Mutating a minibinder against a Leptospira integrase core domain

The target is an integrase core domain protein from Leptospira, possibly one domain of a longer chain: MNQDFKVLGLDKIWLSDITYIPVAGRWSYLFAIKDLFNREIIGWELGPTLETHHLLNAFEKALIRRRHPKGIIFHSDRGVQYASKDFRKLLNTNEFIQSMSRKGNCYDNAPMESFFKTLKVEEVYRRKFNTIKEAKYFLFDYIERYYNKRRRHSALGYLNPVEFRERITA

The starting design is a 66-residue minibinder: MNWDDLTPYERRKAESARMDARILKAHGLMTPEMVQQGIDERAAQMPDREKMKEVFQEVADEVAAE

A model of the two together, with the target as the first chain:
Amino acid sequence: MNQDFKVLGLDKIWLSDITYIPVAGRWSYLFAIKDLFNREIIGWELGPTLETHHLLNAFEKALIRRRHPKGIIFHSDRGVQYASKDFRKLLNTNEFIQSMSRKGNCYDNAPMESFFKTLKVEEVYRRKFNTIKEAKYFLFDYIERYYNKRRRHSALGYLNPVEFRERITA
Amino acid sequence: MNWDDLTPYERRKAESARMDARILKAHGLMTPEMVQQGIDERAAQMPDREKMKEVFQEVADEVAAE
């Protein structure tokens, strides 16, 4: 049921996934973390490999951004990076509860997949990245300046994610 | 492959692969190496790896033919 995905506040459920972005004629990988409540991207990393340390880096950025909250449900697909010993240890150290999609149950991560589709249609399809540095520049602009601070969402009463967060925390 | 046999999760992954293939094509990067690496890496993340290799290959072929 769609109500099973509802969350009643910031920093209750974080979603994460990895997507593929061509950079310099090779695949690069965007690791992203989203707050389910306001749809904000709160941590991300563009890496040249699928190595787990890129996920750890993205997660630590989210922790810093949200001032090291505790007791959060961290939801992802069953990728090897999310099942790794290092990542599970990091979650446990920060008192997070790990949730991974069951085989055949995909609706929990749909908001993250929607973000990736939007990013690809609006930015990645329209712009060929010739270097990792260039890709990081445009991803920063898209994610931090546009998506989080300007892109309106009907689910948020046509507010952008940051504006929504600021209203509920004022 | 019969698309009616895909779970909702598998269908979302197939459509994501379709978008990625279209990006490769639009950028002139749809080489055999890029396509095959994407198929293999995506399939490795799926519960049914061999089924999804076939699905991702079919998606790439459809995009190449557009």
């Amino acid at each position: 049921m769609n109500q099973d995905f509802k969350v009643l506040g910031l920093d209750k459920i974080w979603l994460s996934d990895i997507t593929y972005i061509p950079v310099a004629g090779r695949w690069s990988y965007l690791f992203a973390i989203k707050d389910l409540f306001n749809r904000e991207i709160i941590g991300w990393e563009l890496g040249p490999t699928l190595e787990t340390h890129h996920l750890l880096n993205a997660f630590e950025k989210a922790l810093i951004r949200r001032r090291h909250p505790k007791g959060i449900i961290f939801h992802s697909d069953r990728g090897v990076q999310y099942a790794s010993k290092d990542f599970r240890k990091l979650l446990n150290t920060n008192e997070f509860i790990q949730s991974m999609s069951r085989k055949g149950n995909c609706y929990d991560n749909a908001p993250m997949e929607s973000f990736f589709k939007t990013l690809k249609v609006e930015e990645v399809y329209r712009r060929k990245f010739n270097t990792i540095k260039e890709a990081k520049y445009f991803l920063f602009d898209y994610i931090e300046r546009y998506y989080n601070k300007r892109r309106r969402h009907s689910a948020l009463g046509y507010l952008n994610p940051v504006e929504f967060r600021e209203r509920i925390t004022a | 492959m019969n698309w009616d046999d895909l779970t909702p999760y598998e269908r979302r992954k197939a459509e994501s692969a379709r978008m990625d293939a279209r990006i490769l094509k639009a950028h002139g990067l749809m080489t055999p190496e890029m396509v095959q690496q994407g198929i293999d890496e995506r399939a490795a993340q799926m519960p049914d790896r061999e089924k999804m290799k076939e699905v991702f290959q079919e998606v790439a072929d459809e995009v190449a033919a557009e």

The site on the target includes strands bearing D17, I18, Y20, P22, W27 and Y29, a helical stretch bearing E113, K120, V121, V124 and Y125, and loop residues such as L50, D77, C106 and K128. The binder meets it with two helices, the first reaching the target's helical stretch and the second lying against the strands.

Every structure and every effect on binding described here comes from computer prediction, not from measurement. Each step makes one mutation in the parent, the best design so far, and is compared with it.

We begin with Q37->W in the binder's second helix, which leaves the modelled interface about level. Like the glutamine, the tryptophan rests against the target's W27 and hydrogen bonds to its Y29, while the binder's E41 trades contacts with target Y29 and L50 for a hydrogen bond to target Y20. The larger ring finds no new partner, and the parent stays.

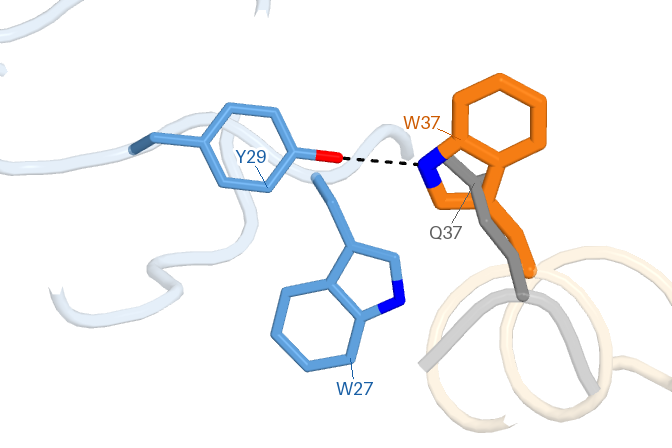
Q37->W beside target W27 and Y29, with the old side chain in gray, the new one in orange and target residues in blue. Here and below, any dashes link polar atoms that lie close in one sampled model; some don't hold up in repeat predictions, and the text doesn't count them.

With R42->L, also in the second helix, the modelled interface deteriorates. The arginine lies against the target's Y20, but the leucine variant cannot be placed on the target with confidence, so there are no new contacts to explain the result. The mutation is dropped.

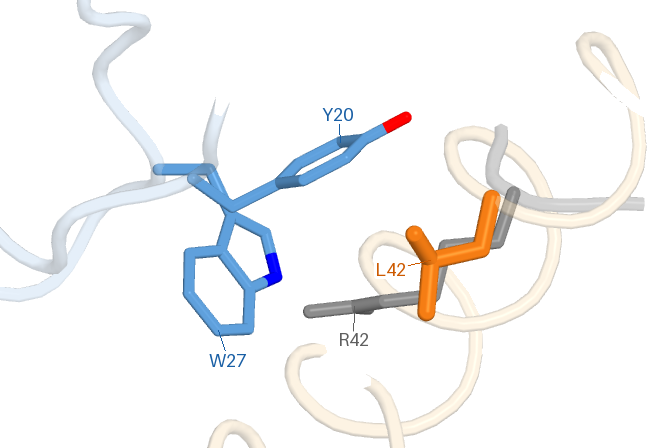
R42->L near target Y20 and W27, with the variant laid onto the parent's pose.

Next door, E41->Y improves the modelled interface by a large margin. The glutamate sits against the target's Y20, Y29 and L50, hydrogen bonding to Y29, and the tyrosine packs against Y20 and L50. An aromatic ring probably suits this largely nonpolar patch better than a charged carboxylate does. Elsewhere, binder M19 gains contact with target V121 and Y125, and binder D20 forms a hydrogen bond to target Y20, although the binder's Q37 loses its hydrogen bond and its P47 leaves target K103. This design becomes the parent.

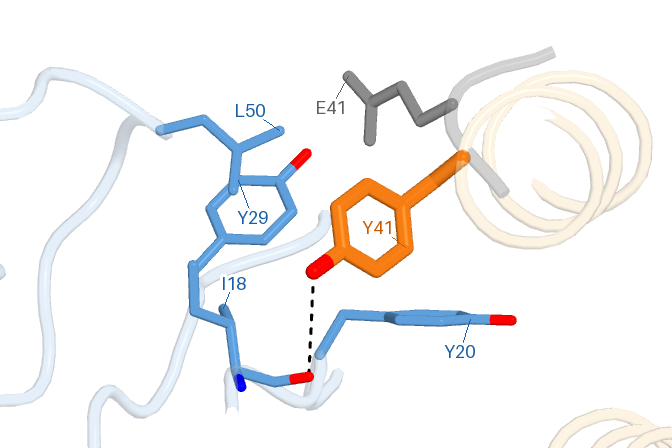
E41->Y with target I18, Y20, Y29 and L50.

One turn along the helix comes Q45->R, and the modelled interface improves. The glutamine only grazes the target's R78 and G79, whereas the arginine forms salt bridges with its D17 and D77. The binder's K13 gives up its own bridge to D77, but a long, positive side chain reaching both acids appears to be worth the exchange. R45 is carried forward.

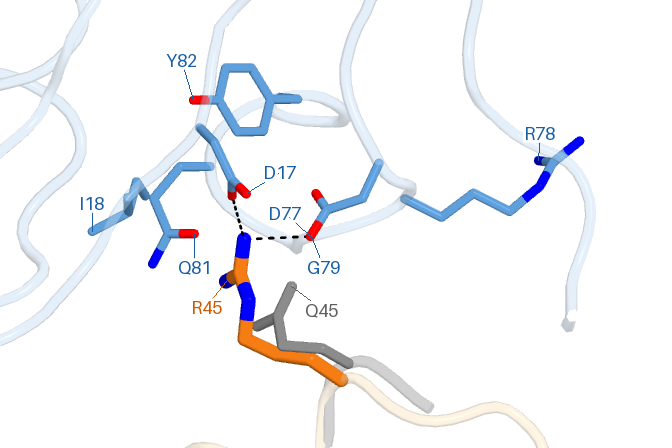
Q45->R with target D17, D77, R78 and G79.

The next step is Y41->W, and the modelled interface deteriorates. In the current parent, the tyrosine packs against target Y20, Y29 and L50 and hydrogen bonds to the backbone of target I18. Tryptophan keeps the packing and touches I18, but does not make that bond. The tyrosine's hydroxyl or its smaller ring may be what fits here, and it stays.

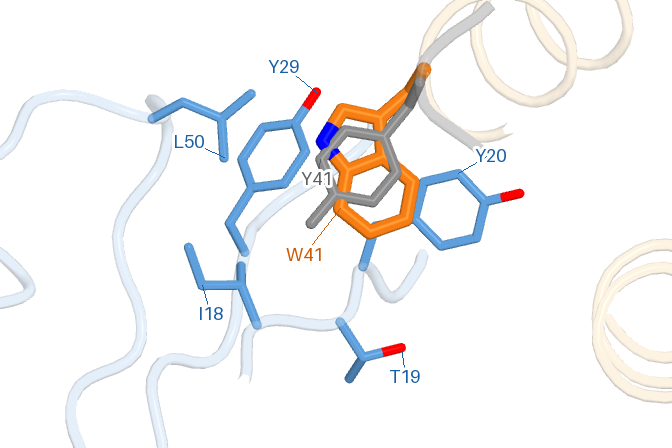
Y41->W among target I18, Y20, Y29 and L50.

In the first helix, I23->R makes the modelled interface deteriorate. Isoleucine nestles among the target's P22, K120, V124 and Y125. Arginine retains only Y125, adding a hydrogen bond to its backbone, and the binder's M19 and A26 lose packing too. A charged group seems a poor substitute for a compact hydrophobic side chain in this spot, so I23 remains.

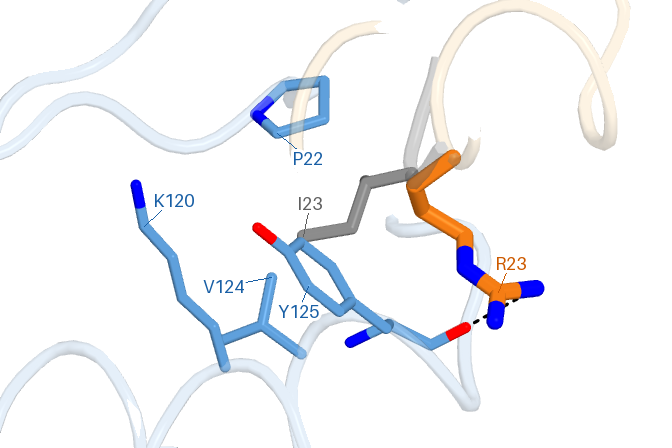
I23->R with target P22, K120, V124 and Y125.

M34->E, in the second helix, brings a large deterioration of the modelled interface. Methionine lies across the target's G25, R26 and W27, with a hydrogen bond from its own backbone to W27. The glutamate variant has no reliable predicted placement, so we can only suspect that the nonpolar packing is missed. The parent is unchanged.

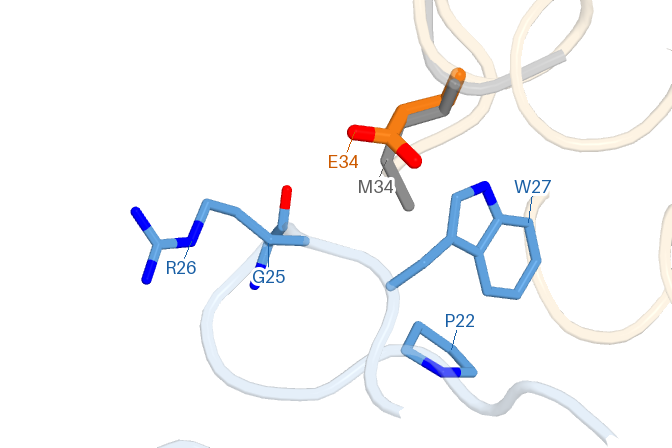
M34->E near target P22, G25, R26 and W27, with the variant laid onto the parent's pose.

L29->Q changes the loop between the two helices, and the modelled interface improves. The leucine touches the target's G25, while the glutamine lies against its K128, and the binder's M34 picks up contact with target P22. A polar side chain may be more comfortable beside the lysine, but these small shifts do not fully explain the gain. The Q29 design takes over as parent.

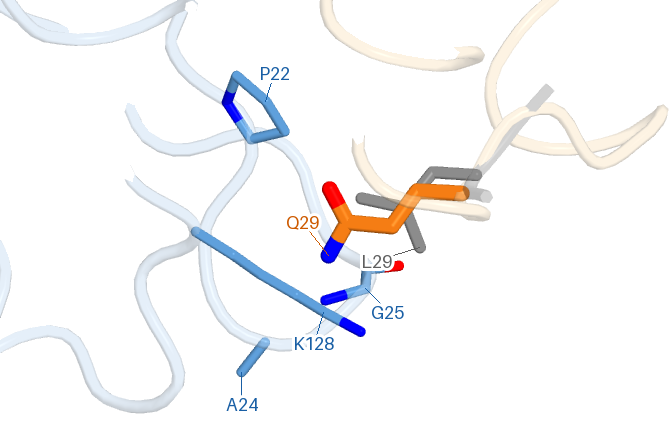
L29->Q with target P22, A24, G25 and K128.

After L24->F in the first helix, the modelled interface deteriorates. Phenylalanine keeps the leucine's contacts with target P22 and W27 and adds target Y20, and the binder's H27, M30 and Q37 gain packing as well. However, binder I23 comes away from target P22 and V124, and binder M19 from target V121. The ring may be bulky enough to unseat its neighbours, at a cost the added contacts do not repay. Leucine stays.

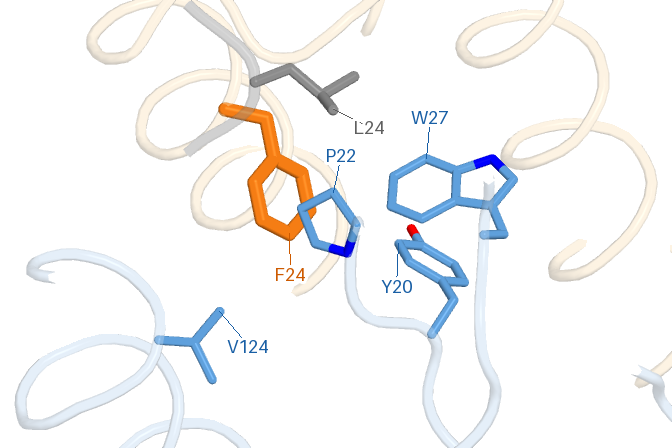
L24->F beside target Y20, P22, W27 and V124.

M34->E is now tried on the current parent, and the modelled interface deteriorates sharply. This time there is a pose to inspect. Glutamate touches the target's R26 and adds hydrogen bonds with its W27, but gives up the methionine's packing on P22, G25 and W27. The binder's H27 also loses contact with target R127. Polar bonds apparently cannot replace nonpolar cover on this surface, and M34 is retained.

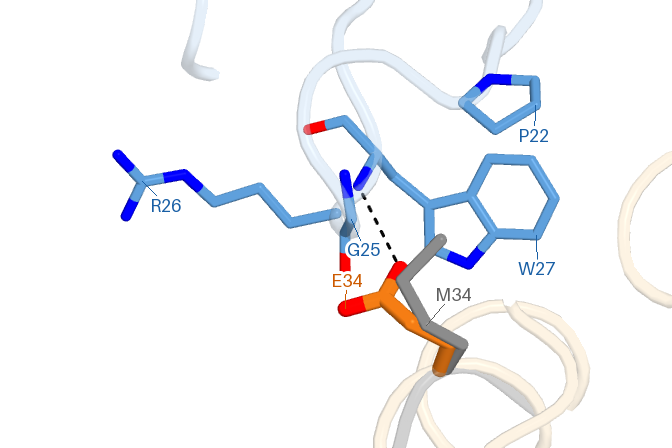
M34->E with target P22, G25, R26 and W27.

With D20->A in the first helix, the modelled interface suffers a large deterioration. The binder's aspartate forms a salt bridge with target K120 and both packs against and hydrogen bonds to target Y20, linking the helical and strand parts of the site. Alanine does none of this and merely brushes target W27. The binder's Y41 also loses its bond to the target's I18 backbone, suggesting that the aspartate helps position the wider interface. It stays.

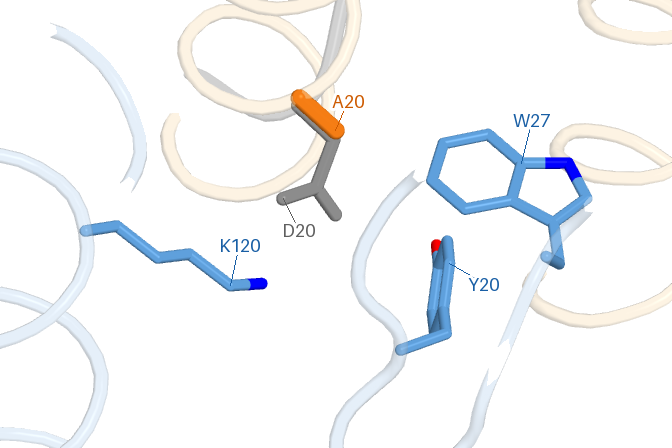
D20->A with target Y20, W27 and K120.

R42->L returns on the current parent, and the modelled interface is essentially unchanged. Arginine packs against target Y20 and hydrogen bonds to it, but also sits near the like charge of target K120. Leucine keeps the packing and sheds both the bond and the repulsion, which may cancel out. The mutation is not adopted, but the contrast with its earlier result shows that an effect can depend on the rest of the binder.

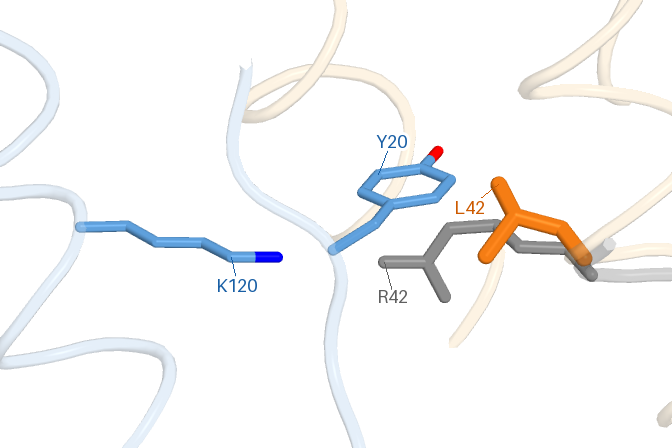
R42->L beside target Y20 and K120.

P47->Q, in the loop after the second helix, leaves the modelled interface much as it was. Proline rests on the target's K103, and glutamine only skims K103 and G104. That contact seems to count for little, and the parent stands.

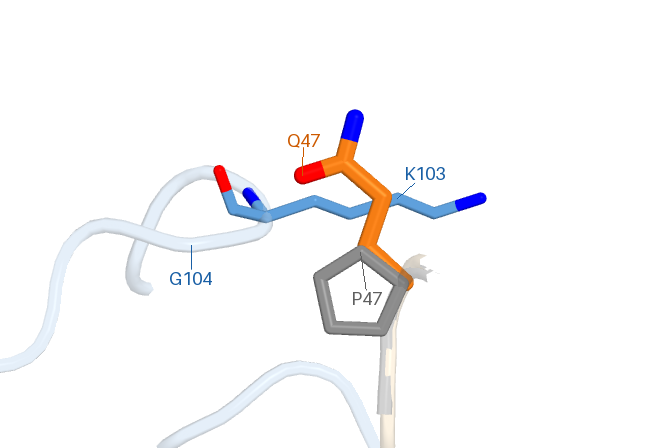
P47->Q near target K103 and G104.

The modelled interface also holds steady with Y9->I, early in the first helix. Tyrosine packs on the target's loop at G104 and C106, and isoleucine covers both and adds N105. An aromatic ring does not seem necessary here, but with no gain, Y9 stays.

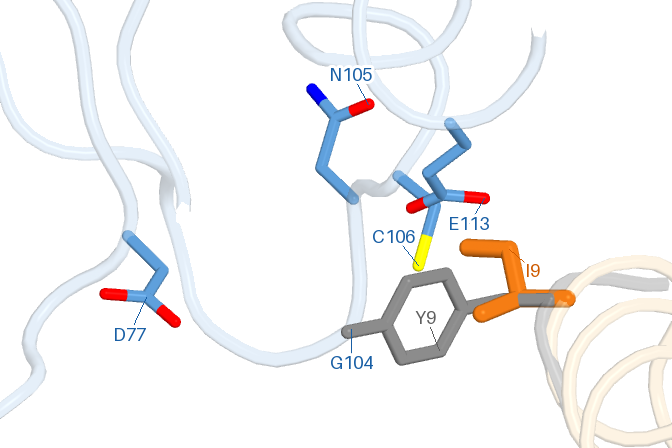
Y9->I with target G104, N105 and C106.

Shortening a side chain in the second helix, Q37->N, makes no real difference to the modelled interface. In this parent the glutamine is hardly in contact with target W27, and the same goes for asparagine. Together with the tryptophan result, this suggests a tolerant position. Q37 is kept.

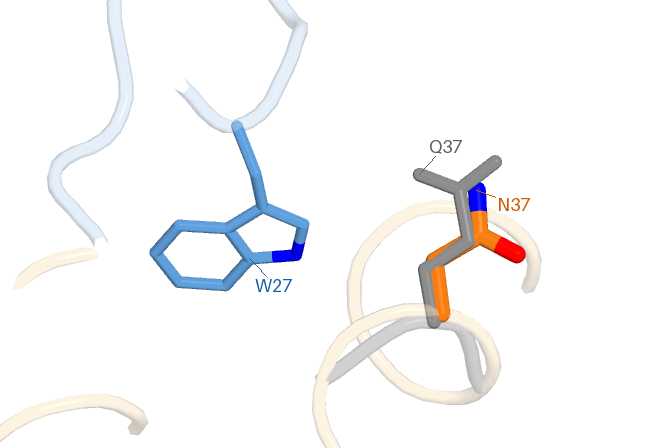
Q37->N near target W27.

Next is I23->D, and the modelled interface deteriorates greatly. Of the isoleucine's partners, target P22, K120, V124 and Y125, aspartate holds only Y125. The binder's M19 and A26 lose packing, and its H27 loses a hydrogen bond to the target's V124 backbone. New contacts from binder D20 and R45 do not compensate. Both charges have now fared worse here, pointing to a need for hydrophobic packing, and isoleucine remains.

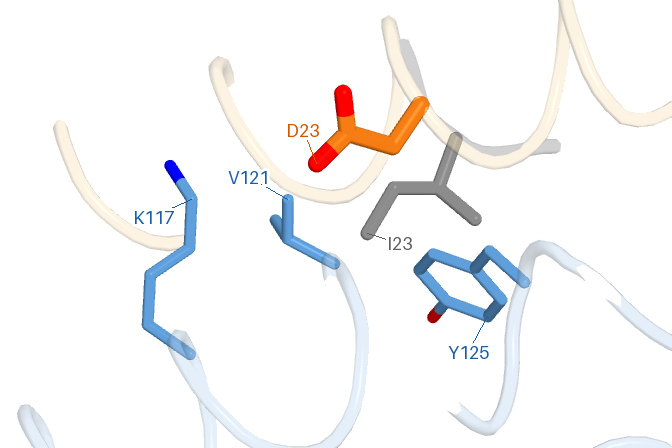
I23->D near target K117, V121 and Y125, with the parent binder laid onto the new pose.

A26->E, a turn further along the first helix, leaves the modelled interface about the same. Glutamate preserves the alanine's contact with target Y125 and adds a hydrogen bond to it. Binder H27 gains a bond to the target's R127 backbone, while binder Y9 loses touch with target C106. Hydrogen bonds that compete with water often bring little net benefit, which may be the case here. The parent is kept.

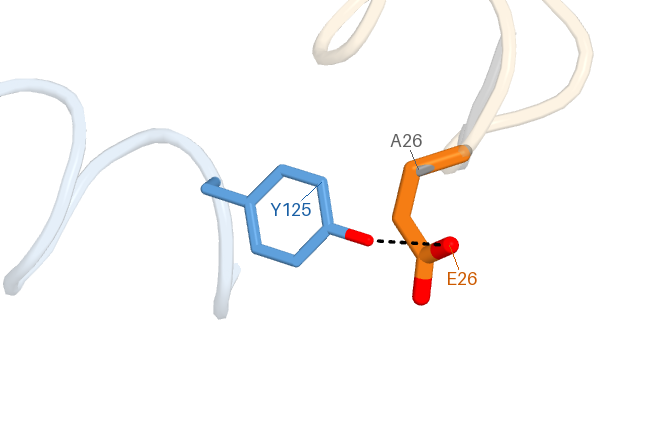
A26->E beside target Y125.

Under Y41->R, the modelled interface deteriorates. Arginine touches and hydrogen bonds to target Y29, but gives up the tyrosine's packing on target Y20 and L50 and its bond to the I18 backbone. Binder D20 loses its hydrogen bond to target Y20, and the binder's Y9 and R12 exchange target C106 for contacts with D77 and D108, respectively. Tyrosine stays, probably because it offers both a ring and a well-placed hydrogen bond, which glutamate, tryptophan and arginine do not combine here.

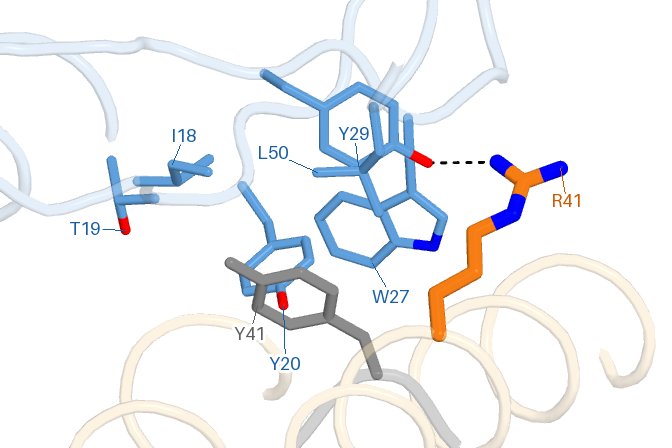
Y41->R with target I18, Y20, Y29 and L50.

With H27->Y, at the end of the first helix, the modelled interface neither improves nor deteriorates appreciably. Histidine hydrogen bonds to the target's backbone at V124 and Y125 and lies against its R127 and K128. Tyrosine keeps that packing, adds P22 and bonds to the backbone at V124 and R127 instead, with minor gains and losses elsewhere. Either polar ring seems able to do the job, and histidine stays.

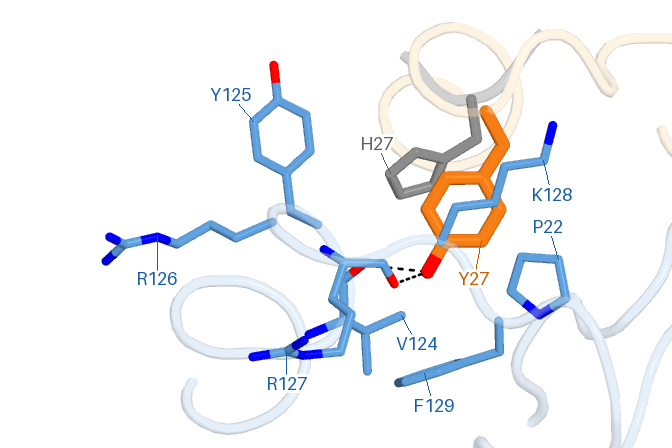
H27->Y with target P22, V124, Y125, R127 and K128.

The best design overall carries E41->Y, Q45->R and L29->Q. Its modelled interface is confidently predicted and greatly improved over the start, though whether it really binds is unknown.

Its sequence is: MNWDDLTPYERRKAESARMDARILKAHGQMTPEMVQQGIDYRAARMPDREKMKEVFQEVADEVAAE

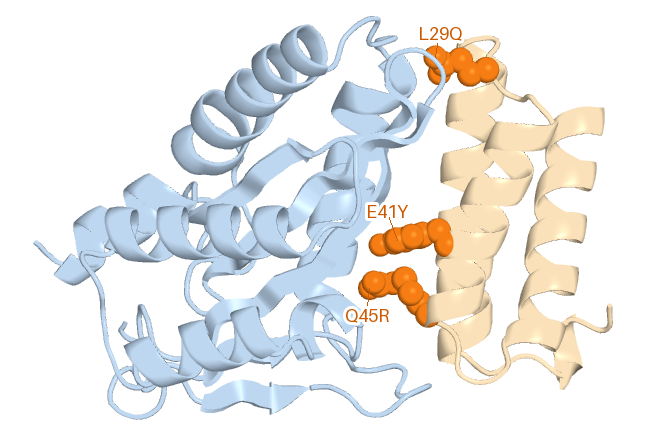
The final complex, with the target in pale blue, the binder in pale orange and the side chains that differ from the start as orange spheres.

For this target, the predictions favor a binder with a hydrophobic centre and a few well-placed polar anchors. Binder I23 packs among target P22, K120, V124 and Y125, binder L24 against P22 and W27, and binder M34 across P22, G25, R26 and W27. Among the polar and aromatic anchors, they favor an aspartate at binder position 20 to link target Y20 and K120, a tyrosine at 41 to cover the Y20, Y29 and L50 patch and reach the I18 backbone, and an arginine at 45 to pair with target D17 and D77. Glutamine is preferred to leucine at binder position 29, for less clear reasons.

Binder positions 9, 26, 27, 37 and 47 tolerate the replacements tried, while 42 depends on its background. The predictions argue against charge at 23, glutamate at 34, either charged residue tried at 41, loss of the acid at 20, and the bulkier phenylalanine at 24 or tryptophan at 41, even when such changes add contacts of their own.